A nanobody against Pseudomonas aldose 1-epimerase

The site on this Pseudomonas aldose 1-epimerase posed a problem typical of beta strands: greasy, polar and charged side chains lay close together. A binder covering such a surface must displace water without leaving a buried charge short of a partner. Every structure and change in binding described here was predicted by computation, and none was observed in an experiment.

The target sequence was: MAPHLGASLVEWTLRSTGAPLLRPPAPQALENGLPGKLGCFPLIPWSNRIAQGGFDCPGGWLALEANSPNDPFPIHGSAWQQPWQVIEQSGQEALLQLDSLHPFAYCASLRIRLSGGQLQIAMLVTHTAKQPAWHGLGLHPYFPRTARTGYELECRASGSKYFLLYCPVGLDFFCIEPVSHPVNAHHLPGRPGLRLLEQGQSVALGFSMQCSLL

The starting nanobody was: QVQLVESGGGLVQAGGSLRLSCAASGFDISFFDLGWYRQAPGKEREFVAAISAEDGKTYYADSVKGRFTISRDNAKNTVYLQMNSLKPEDTAVYYCAVLFSPRRRSSDFVAYWGQGTQVTVSS

A model of the two together, with the target as the first chain:
């Protein structure tokens, strides 16, 4: 875990074979502060790109700036680019928390458990600002593309009506991202998968992966 | 959105039994630790019971151990508290909760509170 890098998972490996189950960290990714080069980071309070430089909320237009080099759109929310507090940690479990003021006030909790070849992630986000705002959430896992040992990952997700498959050309990873909403949902009719939260209201996402050797 | 709604409270004579239910909506309880807290008049909320999402391990306050049983039905997205051998001291508002940790008993470590249901035990 790298709590200071948006509560990123750094790596997950199969003990019996040494096979990576998530993309291994890139050289110096921890020193360079790059969650996008690690194994998995949270998507809070939205996933992927938002067009038009912001979106409408009951309290007025919420303006957003681009937050990633060479990308003109605000992407992946704010939580992945902020340090999280470690509330509890052991060799098999971590509880992380973020109190964010950007782009509006929210509190996020991330529970990570590893047991019996299963990785479980539980995420809860509470809106703490006075004015209501649109929330979405998700996870951005990176999977290794080169297999050295046969295995299956049986995945379960809750709170994610959508998945994004990202398969970049010529790279050694792919992504299957459990997300609550499609790309640019803030500007789609009906804002599919987004929830308008008043102060004290919450949304949640669960995700688990069970490894089995082939 | 996350919601927790308790039911099954009421008036019962000492020595009796009640079963509380906590219906969850907006999330899948199979990924989350859940518990029960209670608040007697003029007192702070106190831990009653918790159940872990990982292995179903249960935890109880000493004052209720052996009398109360927490359980969960993931298919119904519901958590239960079976309360047997009730005492007047068990009189309180009972709250279902989403927990940050099933091992942390302080109410400061509750991530989300339910609405509460009144339990009154007459002598």
């Amino acid at each position: 875990m790298a709590p200071h890098l948006g509560a990123s998972l750094v790596e997950w490996t199969l003990r019996s074979t040494g096979a990576p189950l998530l993309r291994p960290p890139a050289p110096q990714a921890l020193e360079n502060g790059l969650p996008g080069k690690l194994g998995c980071f949270p998507l809070i309070p939205w996933s992927n790109r938002i067009a038009q430089g912001g979106f409408d909320c009951p309290g007025g237009w919420l303006a957003l700036e681009a937050n990633s080099p060479n990308d003109p759109f605000p992407i992946h929310g704010s939580a992945w680019q902020q340090p999280w507090q470690v509330i509890e940690q052991s060799g098999q479990e971590a509880l992380l928390q973020l109190d964010s003021l950007h782009p509006f006030a929210y509190c996020a909790s991330l529970r990570i458990r590893l047991s019996g070849g299963q990785l479980q992630i539980a995420m809860l986000v509470t809106h703490t600002a006075k004015q209501p705002a649109w929330h979405g959430l998700g996870l951005h896992p990176y999977f290794p593309r080169t297999a050295r040992t046969g295995y299956e990952l049986e995945c379960r997700a809750s709170g994610s009506k959508y998945f994004l498959l990202y398969c970049p050309v010529g790279l050694d990873f792919f992504c299957i991202e459990p997300v609550s909403h499609p790309v640019n949902a803030h500007h789609l009719p009906g804002r599919p998968g987004l929830r308008l939260l008043e102060q004290g209201q919450s949304v949640a996402l669960g995700f688990s992966m069970q490894c089995s050797l082939l | 959105q996350v919601q927790l709604v308790e039911s099954g409270g009421g008036l019962v004579q000492a020595g009796g039994s009640l079963r509380l239910s906590c219906a969850a909506s907006g999330f899948d309880i199979s990924f989350f630790d859940l518990g029960w807290y209670r608040q007697a008049p003029g007192k702070e909320r106190e831990f009653v019971a918790a159940i872990s999402a990982e292995d179903g391990k249960t935890y109880y306050a000493d004052s209720v151990k052996g009398r109360f049983t927490i359980s969960r039905d993931n298919a119904k997205n519901t958590v239960y508290l079976q309360m047997n051998s009730l005492k007047p001291e068990d009189t309180a508002v009972y709250y279902c909760a989403v927990l940050f940790s099933p091992r942390r008993r302080s109410s400061d470590f509750v991530a989300y509170w339910g609405q509460g249901t009144q339990v009154t035990v007459s002598s």

Residues are numbered sequentially along each chain, without an antibody numbering scheme. At the start, the nanobody's CDR1 loop rested aromatic rings on the strands, CDR2 reached the target's Arg113, and CDR3 offered arginines to the target's glutamates. Each design was compared with the reference, meaning the best design up to that point.

The first design carried Phe32Leu in CDR1, and its predicted affinity was much lower. The phenylalanine had lain against the target's Ala122, Met123 and Ala204, whereas with leucine no reliable bound arrangement emerged. Leucine is also hydrophobic, so the size or flat shape of the ring probably mattered.

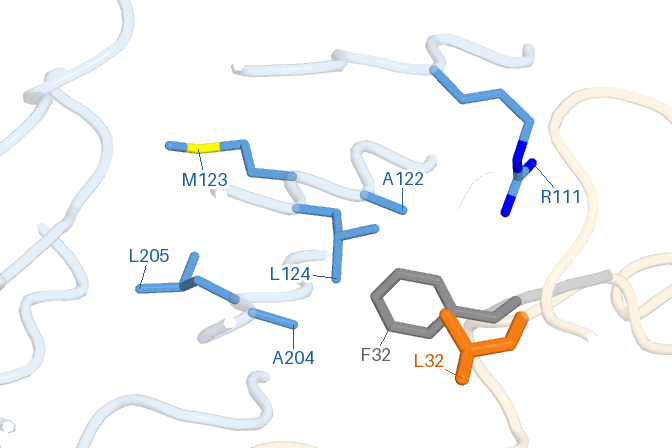
Phe32Leu beside the target's Ala122, Met123 and Ala204, with the old side chain gray, the new one orange and target residues blue. Only one of the repeated predictions is pictured each time, with dashes for its possible hydrogen bonds; the text goes by what most predictions agree on, which may be fewer bonds.

Ser52Pro in CDR2 and Arg104Tyr in CDR3 were together predicted to be deleterious. The binder's Arg104 had formed a salt bridge with the target's Glu88, which tyrosine only grazed. Proline gave up the serine's faint contact with the target's Arg113, and the binder's nearby Glu54 lost a hydrogen bond to the target's Ser115. Either edit could have been responsible.

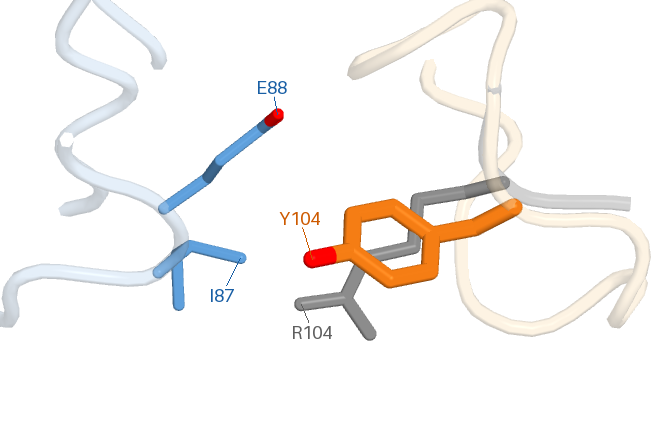
Arg104Tyr with the target's Ile87 and Glu88.

With Phe27Trp in CDR1, predicted affinity was lower. The phenylalanine had only brushed the target's Ser158 and Ala204. Tryptophan settled against Ala204, but the binder's Gln1 stopped packing against the target's Gln201, so the larger ring may have nudged the start of the chain aside.

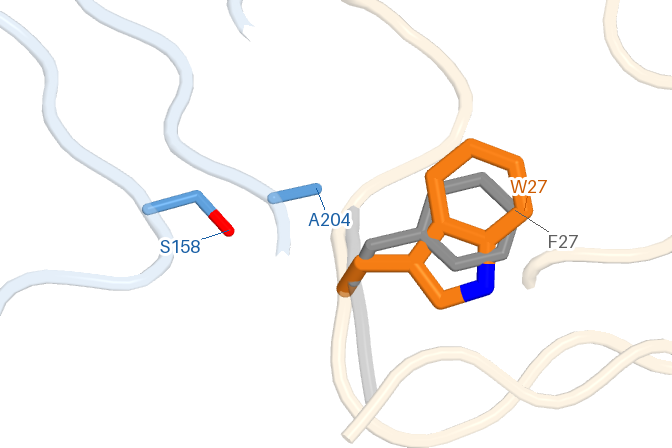
Phe27Trp with the target's Ser158 and Ala204.

Phe31Glu, in the same loop, was predicted to be strongly deleterious. The ring had covered a broad patch that included the target's Arg156, Ser158, Gly206 and Phe207, and the glutamate variant could not be placed with confidence. Even with an arginine nearby, a carboxylate was apparently a poor substitute for a nonpolar face.

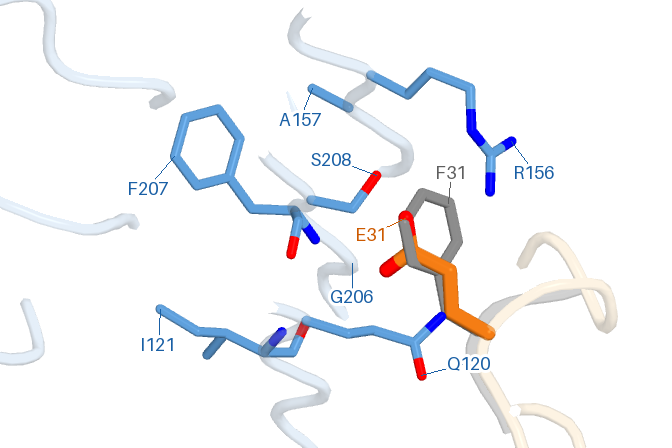
Phe31Glu laid onto the earlier design's pose, near the target's Arg156, Gly206 and Phe207.

The next design paired Asp33Gln in CDR1 with Phe100Trp in CDR3 and was predicted to be about neutral. Glutamine surrendered the aspartate's salt bridge to the target's Arg113 and leaned on its Arg111. Tryptophan retained contact with the target's Leu95 and Ser109 and spread onto Ile87 and Gln97, while the binder's Glu54 gained a salt bridge to the target's Arg111. Gains and losses may have cancelled, and the reference stayed unchanged.

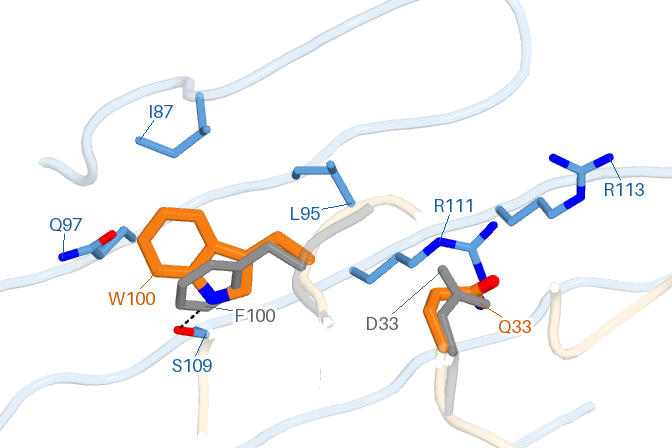
Phe100Trp and Asp33Gln with the target's Ile87, Leu95, Gln97, Arg111 and Arg113.

Leu34Met in CDR1 and Phe109Trp in CDR3 gave higher predicted affinity. Neither leucine nor methionine made lasting contact with the target, but the tryptophan extended the old ring's packing from the target's Ile87 to Glu88. Broader coverage was a plausible explanation, although an internal effect of methionine could not be excluded. Both edits entered the reference.

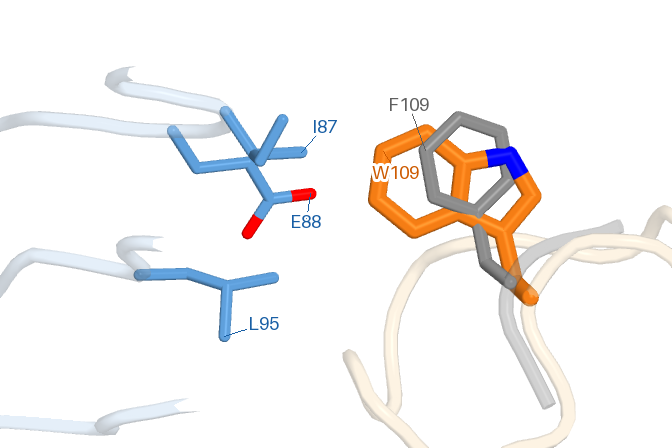
Phe109Trp with the target's Ile87, Glu88 and Leu95.

Predicted affinity was lower for Phe32Tyr with Arg104Lys. Tyrosine preserved most of the ring's packing, lost the target's Leu124, and added hydrogen bonds to the backbone of its Met123 and Leu205. Lysine, though still positive, did not sustain the salt bridge to the target's Glu88. Arginine's reach may have been missed, or burying a hydroxyl may have cost more than it returned.

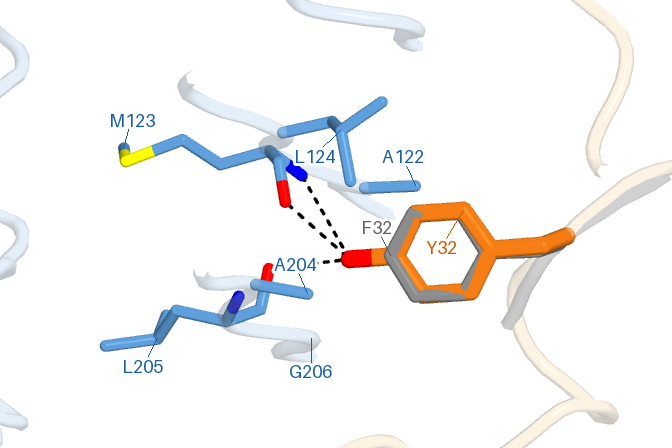
Phe32Tyr with the target's Ala122, Met123, Leu124, Ala204 and Leu205.

The combination of Phe31Trp and Phe100Thr was predicted to be highly deleterious. Tryptophan covered much the same patch as before, trading the target's Gln120 for Ser208. Threonine kept the backbone hydrogen bond to the target's Arg111 and touched Leu95 in place of Ser109. These modest shifts did not explain so large a loss.

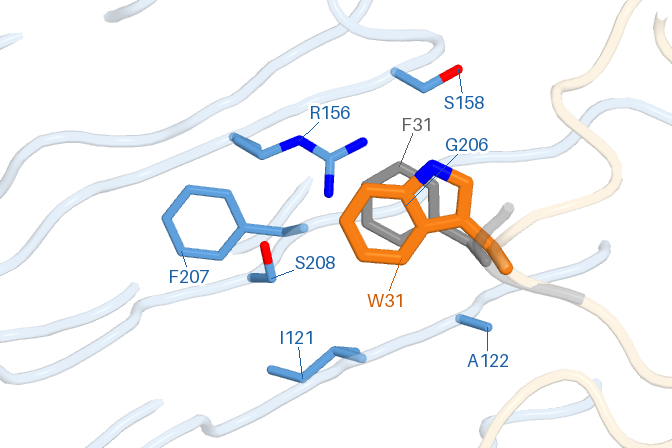
Phe31Trp with the target's Arg156, Ser158, Gly206, Phe207 and Ser208.

Ala53Asp, alone in CDR2, was predicted to be deleterious. Where alanine had hardly met the target, aspartate formed salt bridges with its Arg111 and Arg113 and a hydrogen bond with Gln120. However, the binder's Phe31 lost contact with the target's Gln120, and the binder's Phe32 with its Met123. The new charge also sat beside the binder's Glu54 and Asp55, possibly making the loop too acidic.

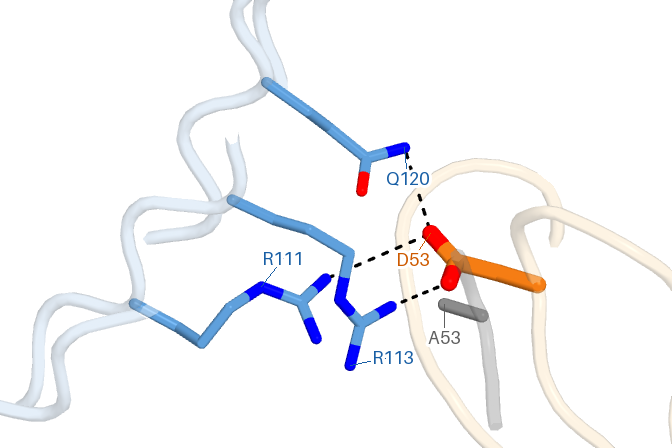
Ala53Asp with the target's Arg111, Arg113 and Gln120.

Reversing a CDR3 charge with Arg103Glu left predicted affinity far lower. The arginine had bridged to the target's Glu88 and Glu93, despite lying near its Arg111 and Arg113. Glutamate found no stable partner, suggesting that this position answered mainly to the target's acids.

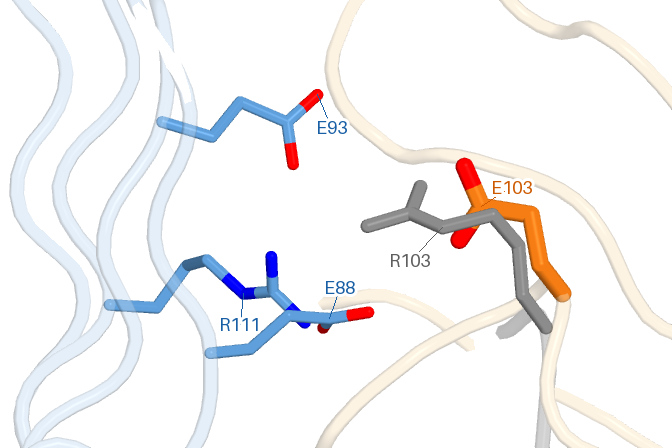
Arg103Glu with the target's Glu88, Glu93 and Arg111.

Val98Phe in CDR3 was predicted to be markedly deleterious. Valine had just reached the target's Leu124, and phenylalanine packed against it, but the binder's Asp28 lost its salt bridge to the target's Arg156. The added bulk may have shifted CDR1.

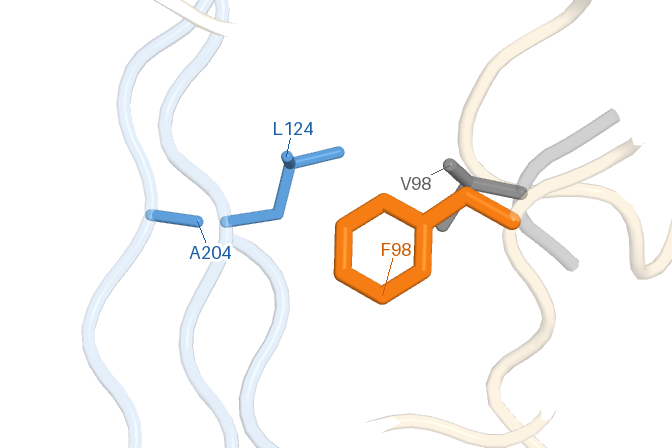
Val98Phe with the target's Leu124 and Ala204.

Asp33Gln then returned by itself, and predicted affinity was much lower. The aspartate had paired with the target's Arg113, and without it no dependable pose was found. The earlier neutral result may therefore have relied on compensation from Phe100Trp, though the reference had also changed since then.

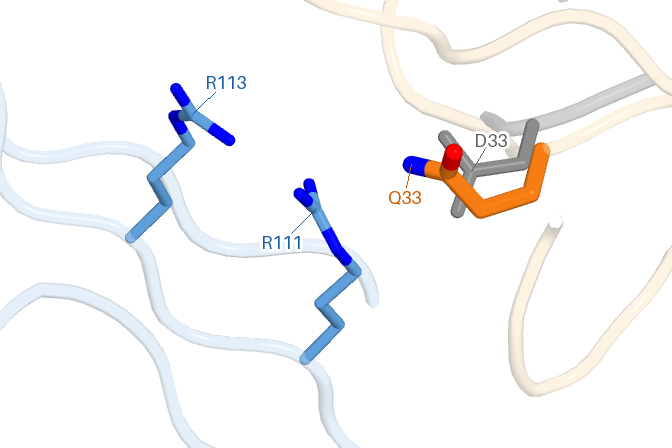
Asp33Gln with the target's Arg111 and Arg113.

Ala111Asp in CDR3 was predicted to be beneficial. Alanine had skimmed the target's Leu124 and Thr126, while aspartate packed against Leu124 and hydrogen-bonded to the target's Ser109. The binder's Asp33 also gained a salt bridge to the target's Arg111, whose backbone hydrogen bond partner on the binder switched from Phe100 to Phe31. A short polar side chain with a ready partner seemed to suit this spot, and the edit joined the reference.

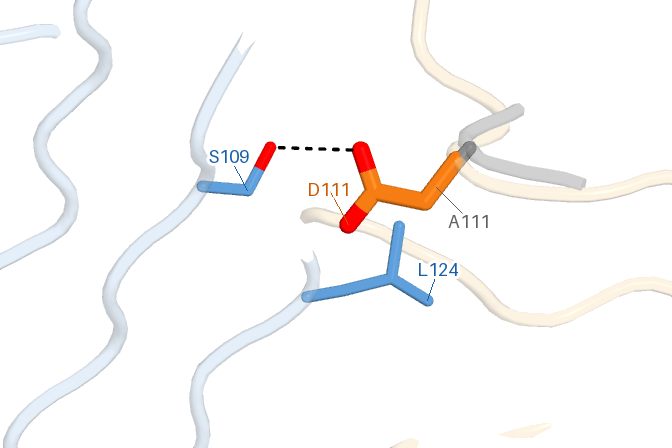
The binder's Ala111Asp with the target's Ser109 and Leu124.

For Ala53Asp, Glu54Asn and Asp55Gly in CDR2, together with Phe100Lys in CDR3, predicted affinity was higher. The new aspartate again engaged the target's Arg111, Arg113 and Gln120. Asparagine relinquished the glutamate's contacts with the target's Arg113 and Ser115, and position 55 stayed clear of the target. Lysine exchanged packing around the target's Ile87 and Leu95 for a hydrogen bond to Gln97. Removing the neighbouring acids may have let the binder's Asp53 pay off, but no single edit could be credited. All four were carried forward.

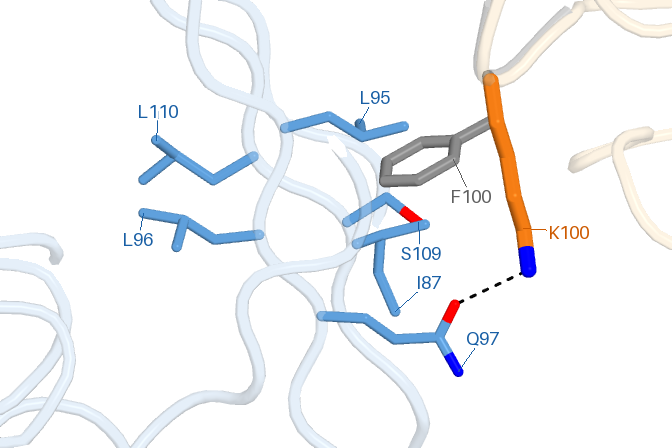
Phe100Lys with the target's Ile87, Leu95, Gln97 and Ser109.

Asp28Gly in CDR1 with Ser101Lys in CDR3 was predicted to be deleterious. Glycine lost the salt bridge to the target's Arg156 and made a backbone hydrogen bond to Ser158. Lysine turned the serine's hydrogen bond with the target's Glu88 into a salt bridge, but the binder's Arg103 lost its bridges to the target's Glu88 and Glu93. The new charge may simply have displaced an existing one.

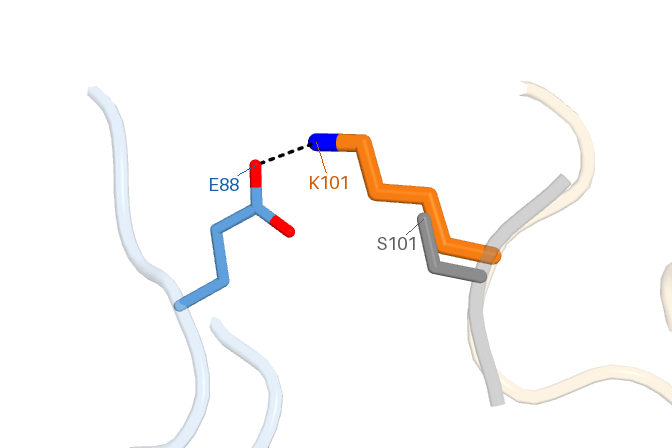
Ser101Lys with the target's Glu88.

Asp53Thr and Arg103Trp resulted in lower predicted affinity. Threonine scarcely reached the target's Arg113 and Gln120, where aspartate had been firmly paired. Tryptophan rested against the target's Glu88 but could not replace the arginine's salt bridges. Both edits removed charge pairing, and their costs could not be separated.

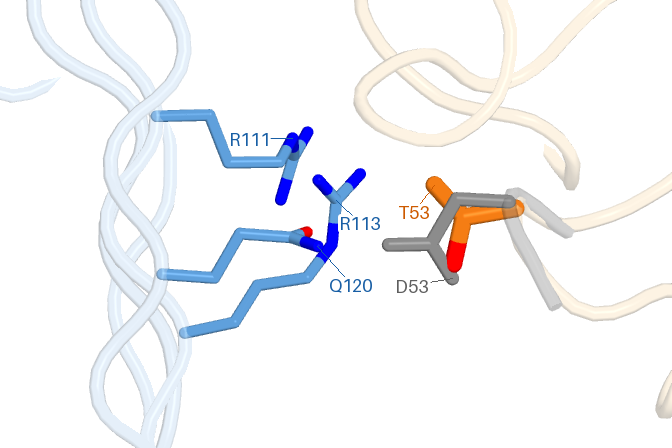
Asp53Thr with the target's Arg111, Arg113 and Gln120.

A design with Asp28Ser and Asp33Gln, both in CDR1, was predicted to be deleterious. Serine traded the salt bridge to the target's Arg156 for a backbone hydrogen bond to Ser158. Glutamine escaped the like charge of the target's Glu93 but lost the bridges to its Arg111 and Arg113, merely lying against the former. A pose survived this time, perhaps because the binder's Asp53 could serve the same arginines.

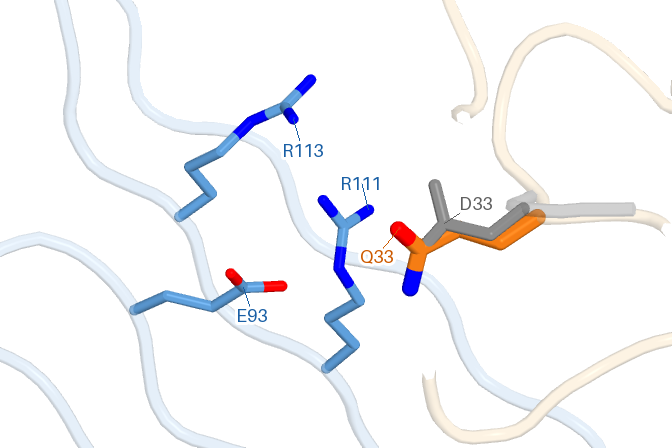
Asp33Gln with the target's Glu93, Arg111 and Arg113.

With Phe32Glu and Asp33Trp, predicted affinity was far lower, and no credible pose remained. One edit put a charge where the ring had met the target's Ala122, Met123 and Ala204. The other put a bulky ring where an acid had met its Arg111 and Arg113. Either mismatch might have sufficed.

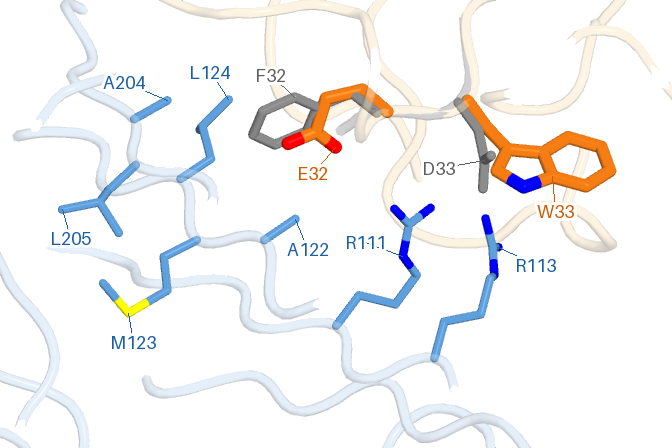
Phe32Glu and Asp33Trp laid onto the earlier design's pose, near the target's Arg111, Arg113, Ala122, Met123 and Ala204.

The best design overall carried Leu34Met, Ala53Asp, Glu54Asn, Asp55Gly, Phe100Lys, Phe109Trp and Ala111Asp. Its predicted affinity was much higher than that of the starting nanobody, and its interface was modelled with confidence.

Its sequence was: QVQLVESGGGLVQAGGSLRLSCAASGFDISFFDMGWYRQAPGKEREFVAAISDNGGKTYYADSVKGRFTISRDNAKNTVYLQMNSLKPEDTAVYYCAVLKSPRRRSSDWVDYWGQGTQVTVSS

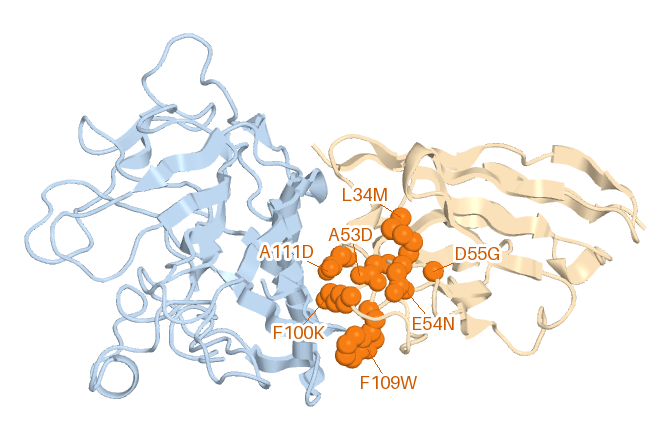
The final complex, with the target pale blue, the binder pale orange and side chains that differ from the start shown as orange spheres.

The predictions favored a binder with phenylalanines at positions 31 and 32, covering the target's strands around Gly206 and Ala122. They favored binder aspartates at 28, facing the target's Arg156, and at 33, facing its Arg111 and Arg113. Another aspartate at 53 was favored only in the company of other edits, including removal of the adjacent acids. In CDR3, they favored arginines at 103 and 104 toward the target's Glu88 and Glu93, and an aspartate at 111 to meet the target's Ser109. Tryptophan at binder position 109, over the target's Ile87, and lysine at 100, near its Gln97, were supported only as parts of combinations.

The changes to avoid, by these predictions, were replacing the central rings with smaller or charged side chains, adding bulk at binder positions 27 or 98, reversing the charge at 103, and gaining a new contact at the expense of an established salt bridge.